The target is a bacterial nucleotidyltransferase domain-containing protein.

Target sequence: MAPVDISKVKSFLAEKEKKRERQLKERLKKAHADFLSIVRMIIDKYNPRKIYQWGSLIHSEHFSELSDIDIALEGISSVEQLFQLYGDAMKMTDFPLDIVEIEKLEPEFRKIIIEHGKLIYEREDKNIGSD

Starting binder: DLEEELERLFRIAEESGSERAIERLLAFYLRLMRKEFVEPIRKAGDLSPEELFEPFRRYKAKQRRFSRRFRRLFKLLERR

All structures and binding effects described here were predicted, and none was measured.

## Trial 1

S67H+F70L+R71K made a far poorer predicted binder than the reference (the best design so far, here the starting one). In the binder's third helix, Ser67 and Arg71 had hydrogen-bonded to the target's backbone, while Phe70 lay against target Met90. The variant could not be placed reliably, leaving the cause unknown.

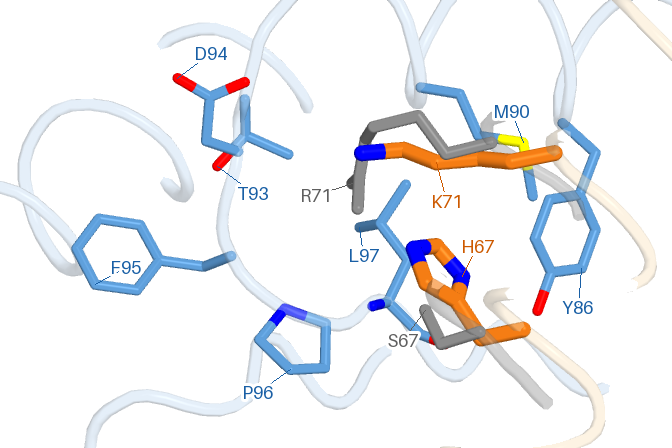
S67H and R71K near target Met90 and Leu97, with old side chains gray, new ones orange and target residues blue. These views use one predicted model apiece and draw its polar contacts as dashes; the description keeps to bonds found in a majority of the models.

## Trial 2

With E23I+L30V+Q63I, computed binding fell sharply, and the binding position became uncertain. Binder Glu23 had touched target Val79 and Phe83, and Leu30 had made only marginal contacts. Binder Gln63 had hydrogen-bonded to the backbone of target Leu97, which isoleucine's side chain cannot do.

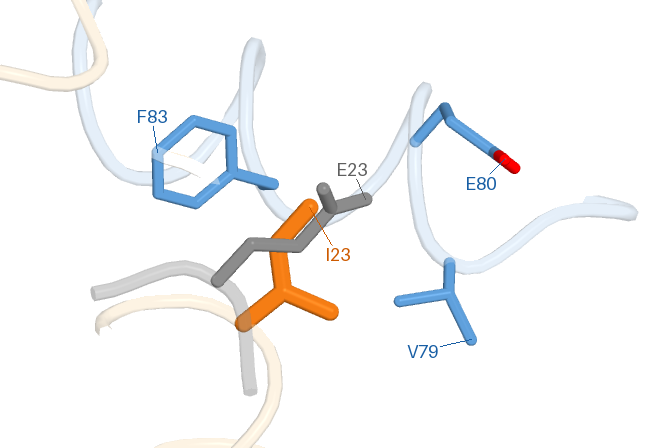
E23I, overlaid on the earlier pose, near target Val79, Glu80 and Phe83.

## Trial 3

E23D+L26F+K60M gave a much poorer predicted binder with no dependable placement. Binder Glu23 and Leu26 had both leaned on target Phe83. Binder Lys60 had formed salt bridges with target Asp68, Asp70 and Asp98, so losing its charge plausibly contributed.

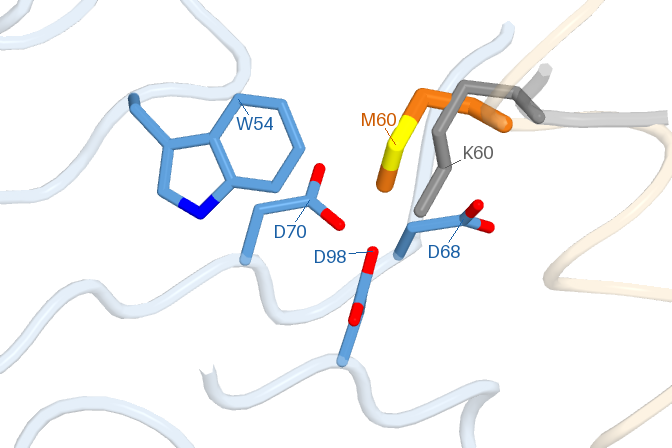
K60M, overlaid on the earlier pose, near target Asp68, Asp70 and Asp98.

## Trial 4

D46Q+L52I+K60H also sent computed binding far down and left the complex uncertain. The binder's loop residue Asp46 had paired with target Lys111, and its Leu52 had touched target Ile112. Histidine, short and mostly uncharged, probably could not replace Lys60 among the aspartates.

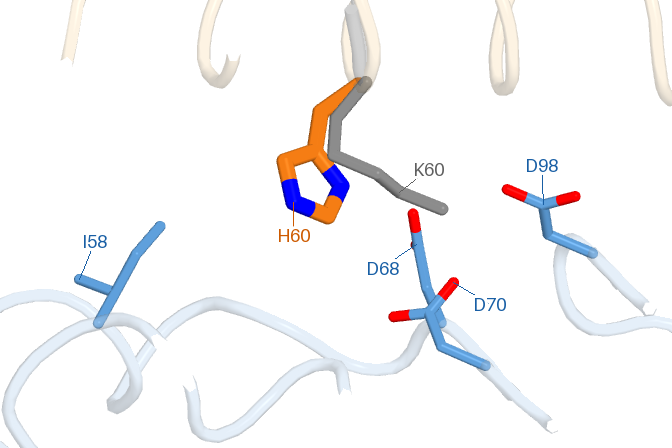
K60H, overlaid on the earlier pose, near target Asp68, Asp70 and Asp98.

## Trial 5

F74Y alone made a far poorer predicted binder. Binder Phe74 had rested on target Phe83, Gly87 and Met90. Tyrosine adds only a hydroxyl, and without a trustworthy model of the complex, the contacts offered no explanation.

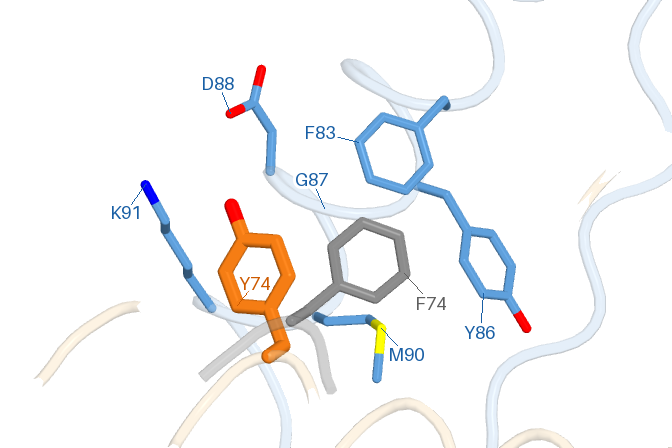
F74Y near target Phe83, Gly87 and Met90.

## Trial 6

After F37Y, computed binding dropped steeply. Phe37, in the binder's second helix, had covered target Phe109 and Ile112. A polar hydroxyl may suit that oily patch badly, although the variant had no reliable placement to check.

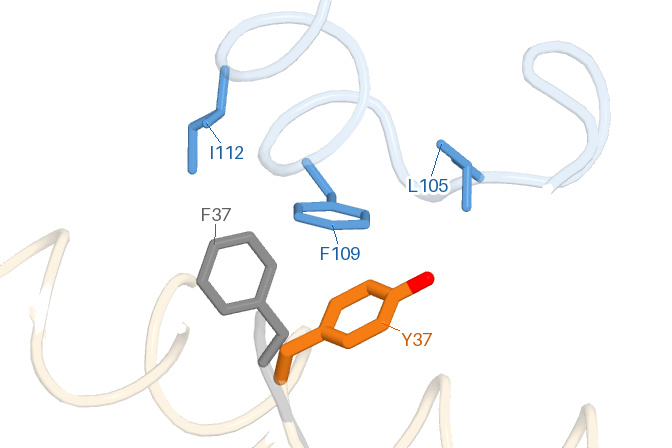
F37Y near target Leu105, Phe109 and Ile112.

## Trial 7

Y29R+S67H+F74Y produced a better predicted binder and became the reference. Binder Tyr29 had lacked a steady partner, whereas Arg29 hydrogen-bonded to the backbone of target Ile99. Binder His67 kept serine's bond to target Leu97 and added packing against Met90, Pro96 and Leu97. Binder Tyr74 retained the ring's contacts, reached target Tyr86 and hydrogen-bonded to the backbone of Phe83.

Added backbone bonds and packing probably helped, but no single change could be credited. Given trial 5, the effect of F74Y evidently depended on its companions.

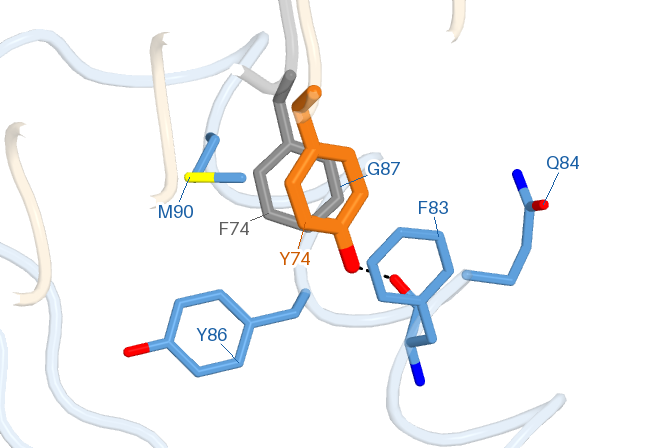
F74Y near target Phe83, Tyr86, Gly87 and Met90.

## Trial 8

Computed binding went down sharply with R34Y+K60R+H67R. Binder Tyr34 lost arginine's salt bridge to target Glu106, and Arg60 bridged target Asp68 and Asp70 but missed Asp98. Binder Arg67 left target Pro96 and Leu97 for the backbone of Thr93 and Phe95. Keeping a charge, as at position 60, did not guarantee keeping every partner.

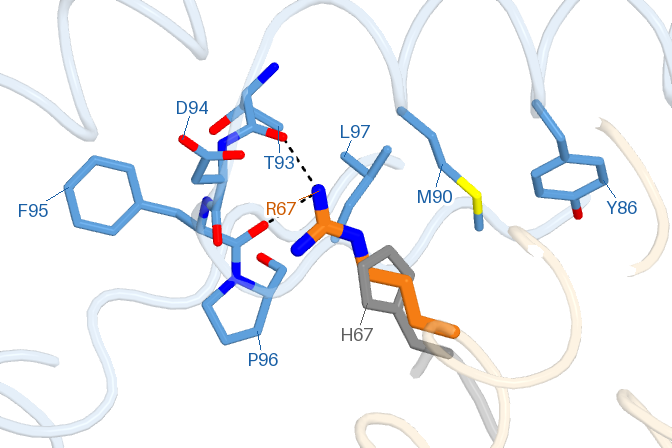
H67R near target Met90, Thr93, Phe95 and Leu97.

## Trial 9

F37I raised computed binding and was carried forward. Binder Ile37 stayed against target Phe109 but gave up phenylalanine's contact with Ile112, so the contacts did not explain the gain. Together with trial 6, this suggested that a compact, nonpolar side chain fitted best.

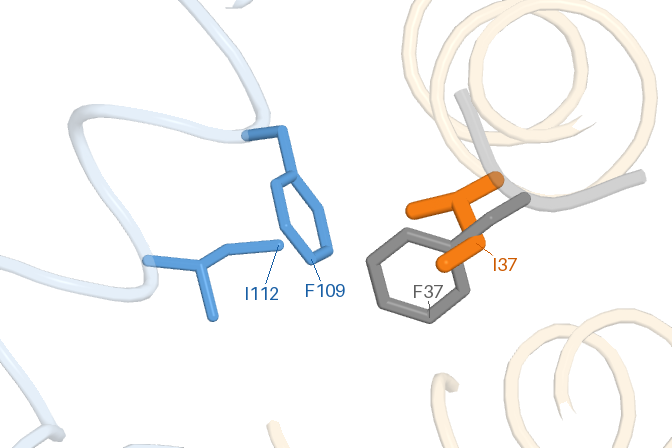
F37I near target Phe109 and Ile112.

## Trial 10

R68P yielded a poorer predicted binder. Neither residue touched the target steadily, but proline lacks the backbone hydrogen that a helix needs. It may have distorted the binder's third helix, where Phe53, Phe70 and Arg71 each lost a contact.

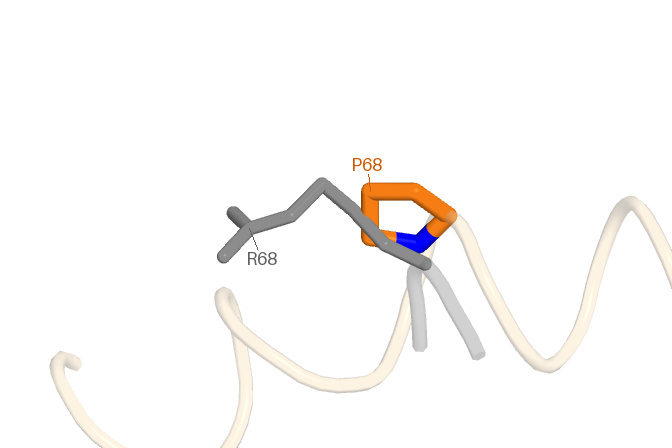
R68P, with no target residue close enough to draw.

## Trial 11

I22W+L26V+Y59R lowered computed binding greatly. Binder Trp22 touched target Phe83 as isoleucine had, but the shorter Val26 lost leucine's contact with target Leu82. Binder Arg59 exchanged tyrosine's hydrogen bond to target Asp98 for a salt bridge, which perhaps could not make up for lost hydrophobic packing.

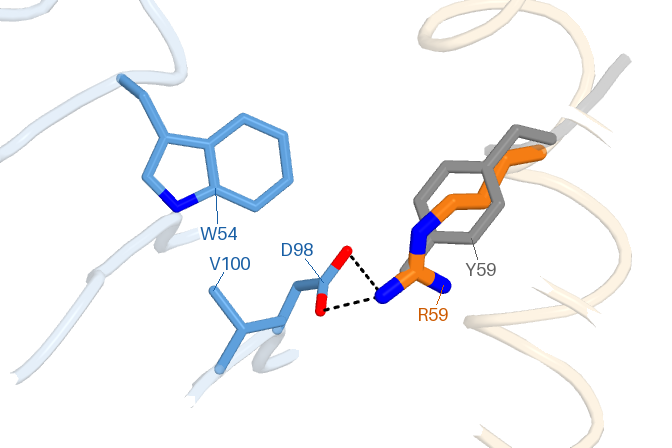
Y59R near target Trp54, Asp98 and Val100.

## Trial 12

F70L left computed binding about the same, and the reference stayed. Binder Leu70 still met target Tyr86 and Met90 while losing Phe83. In this design, a hydrophobic side chain apparently sufficed without being aromatic.

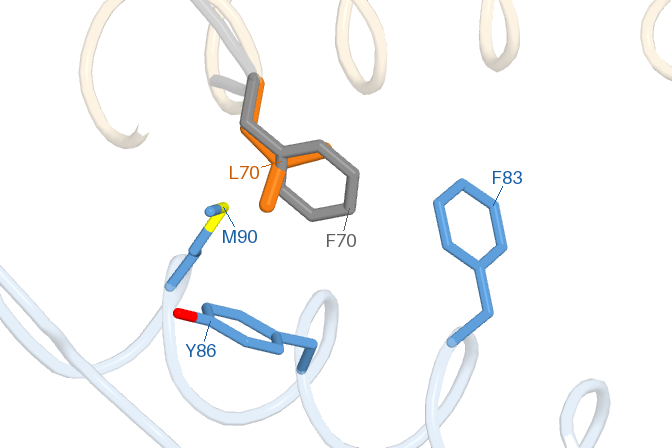
F70L near target Phe83, Tyr86 and Met90.

## Trial 13

The R64K+F70Y+Y74L variant was a poorer predicted binder. Binder Lys64 preserved arginine's contacts with target Asp68 and Pro96. However, binder Tyr70 held only target Met90, and Leu74 only target Phe83. Thinner coverage of this target helix was the likely cost.

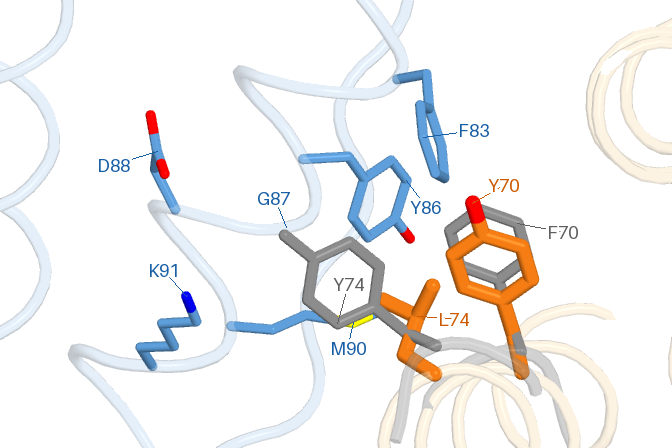
Y74L and F70Y near target Phe83, Tyr86, Gly87 and Met90.

## Trial 14

With R42K+K60N+Q63F, computed binding went down. Binder Lys42 lost arginine's salt bridges to target Glu106 and Glu108, and neutral Asn60 lost those to the three target aspartates. Binder Phe63 lay against target Leu97 and Asp98 without glutamine's backbone bond. Extra packing seemingly could not replace these polar links.

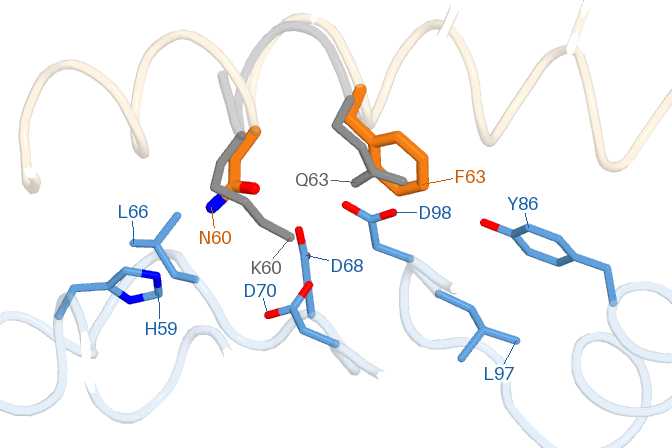
K60N and Q63F near target Asp68, Asp70, Leu97 and Asp98.

## Trial 15

E19R+I41A+L77I resulted in a poorer predicted binder. Binder Arg19 gained a salt bridge to target Glu80, which glutamate had only grazed, and position 77 still just brushed target Phe83. Binder Ala41 lost isoleucine's packing against target Glu108, possibly outweighing the new bridge.

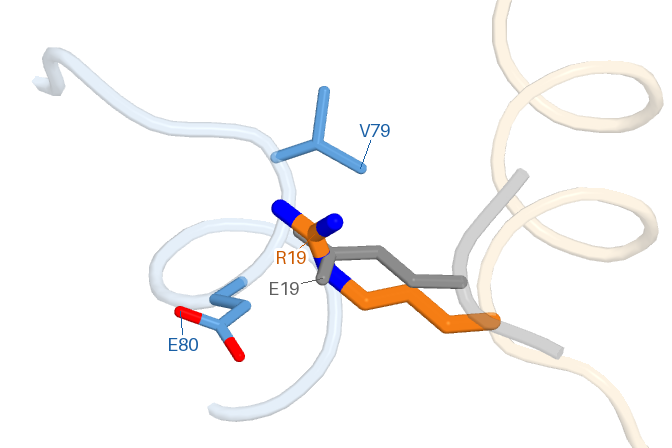
E19R near target Val79 and Glu80.

## Trial 16

R57Q hardly moved computed binding and was not kept. Binder Arg57 had leaned on target Phe63, while glutamine only skimmed target Ile58. That contact and the positive charge both appeared dispensable.

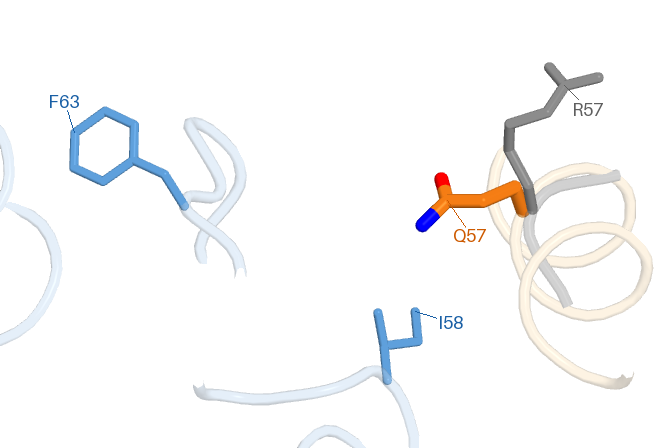
R57Q near target Ile58 and Phe63.

## Trial 17

Computed binding fell a long way with E23I+R42A+Y74R. Binder Ile23 added target Glu80 to the existing Val79 contact, but Ala42 abandoned both target glutamates held by arginine. Binder Arg74 lost target Gly87, whose lack of a side chain probably leaves a surface better suited to a flat ring.

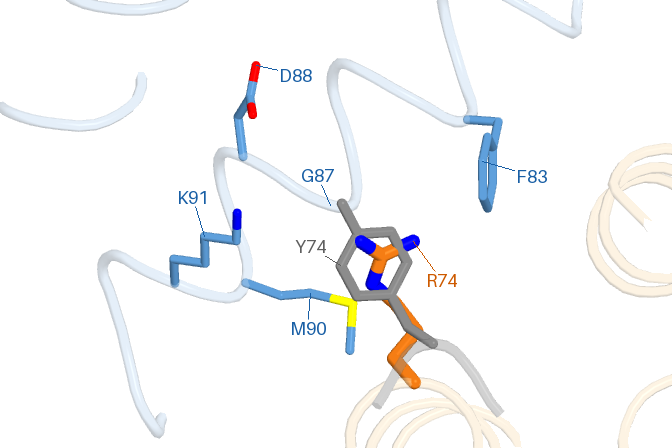
Y74R near target Phe83, Gly87 and Met90.

## Trial 18

E19Y was about as good a predicted binder as the reference, which remained. Binder Tyr19 lay against target Val79, Glu80 and Phe83, where glutamate had scarcely reached. Added contact at this edge seemed to count for little.

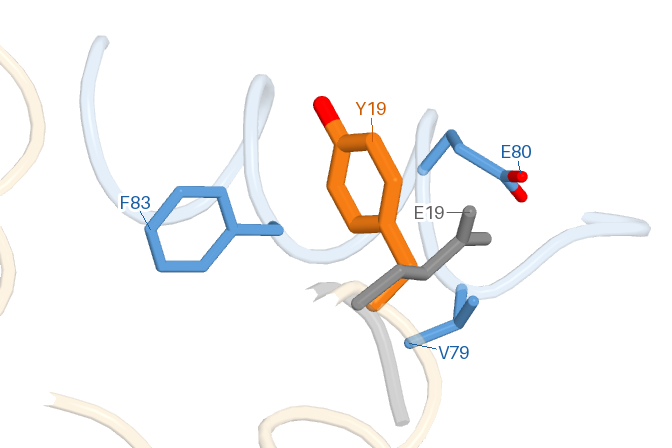
E19Y near target Val79, Glu80 and Phe83.

## Trial 19

M33L+R34S+R71K made a better predicted binder and was adopted. Binder Leu33 kept methionine's contact with target Phe109 but lost Leu105, and Ser34 replaced a salt bridge to target Glu106 with a hydrogen bond. Binder Lys71 stayed on target Met90 without arginine's backbone bonds.

The gain may have arisen nearby: binder Arg29 now paired with target Glu101, Leu30 reached target Val100, and His67 regained its bond to the backbone of target Leu97. The three changes could not be separated.

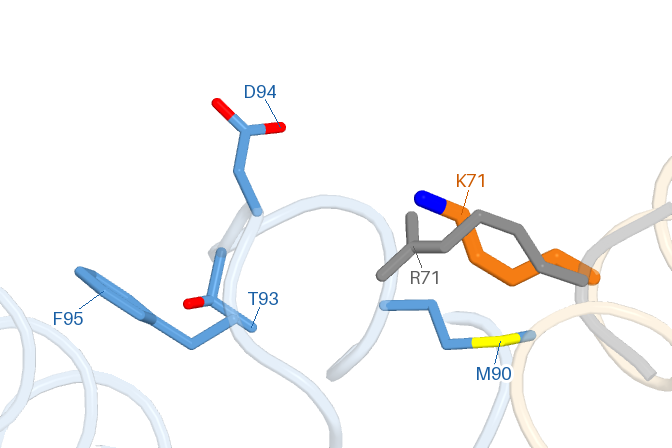
R71K near target Met90, Thr93 and Phe95.

## The resulting design

The best design overall carried Y29R+M33L+R34S+F37I+S67H+R71K+F74Y. It was a far better predicted binder than the start, with a confidently modelled interface.

Final binder: DLEEELERLFRIAEESGSERAIERLLAFRLRLLSKEIVEPIRKAGDLSPEELFEPFRRYKAKQRRFHRRFKRLYKLLERR

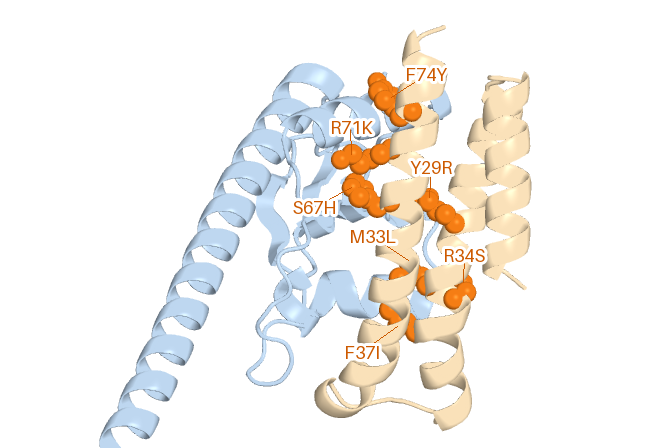
The final complex, with the target pale blue, the binder pale orange and changed side chains as orange spheres.

## What the target wants

The predictions favored two helices combining hydrophobic cover with well-placed positive charges. Binder Lys60 and Arg64 served the target's aspartate cluster, Arg42 its Glu106 and Glu108, and Arg29 its Glu101. Binder Arg29, Gln63 and His67 supplied hydrogen bonds to the target backbone at Ile99 and Leu97, with Tyr59 bonding to target Asp98. Most of these preferences were inferred from combined changes.

The target's Phe83, Tyr86, Gly87 and Met90 were best covered by a ring at binder position 74 and phenylalanine or leucine at 70. Target Phe109 favored compact hydrophobic partners, most clearly isoleucine at binder position 37. Binder positions 19 and 57 tolerated the single changes tried.

The predictions argued against proline within the third helix, tyrosine at 37, replacing Lys60 or Arg42, and shrinking the binder's side chains at 26 or 41.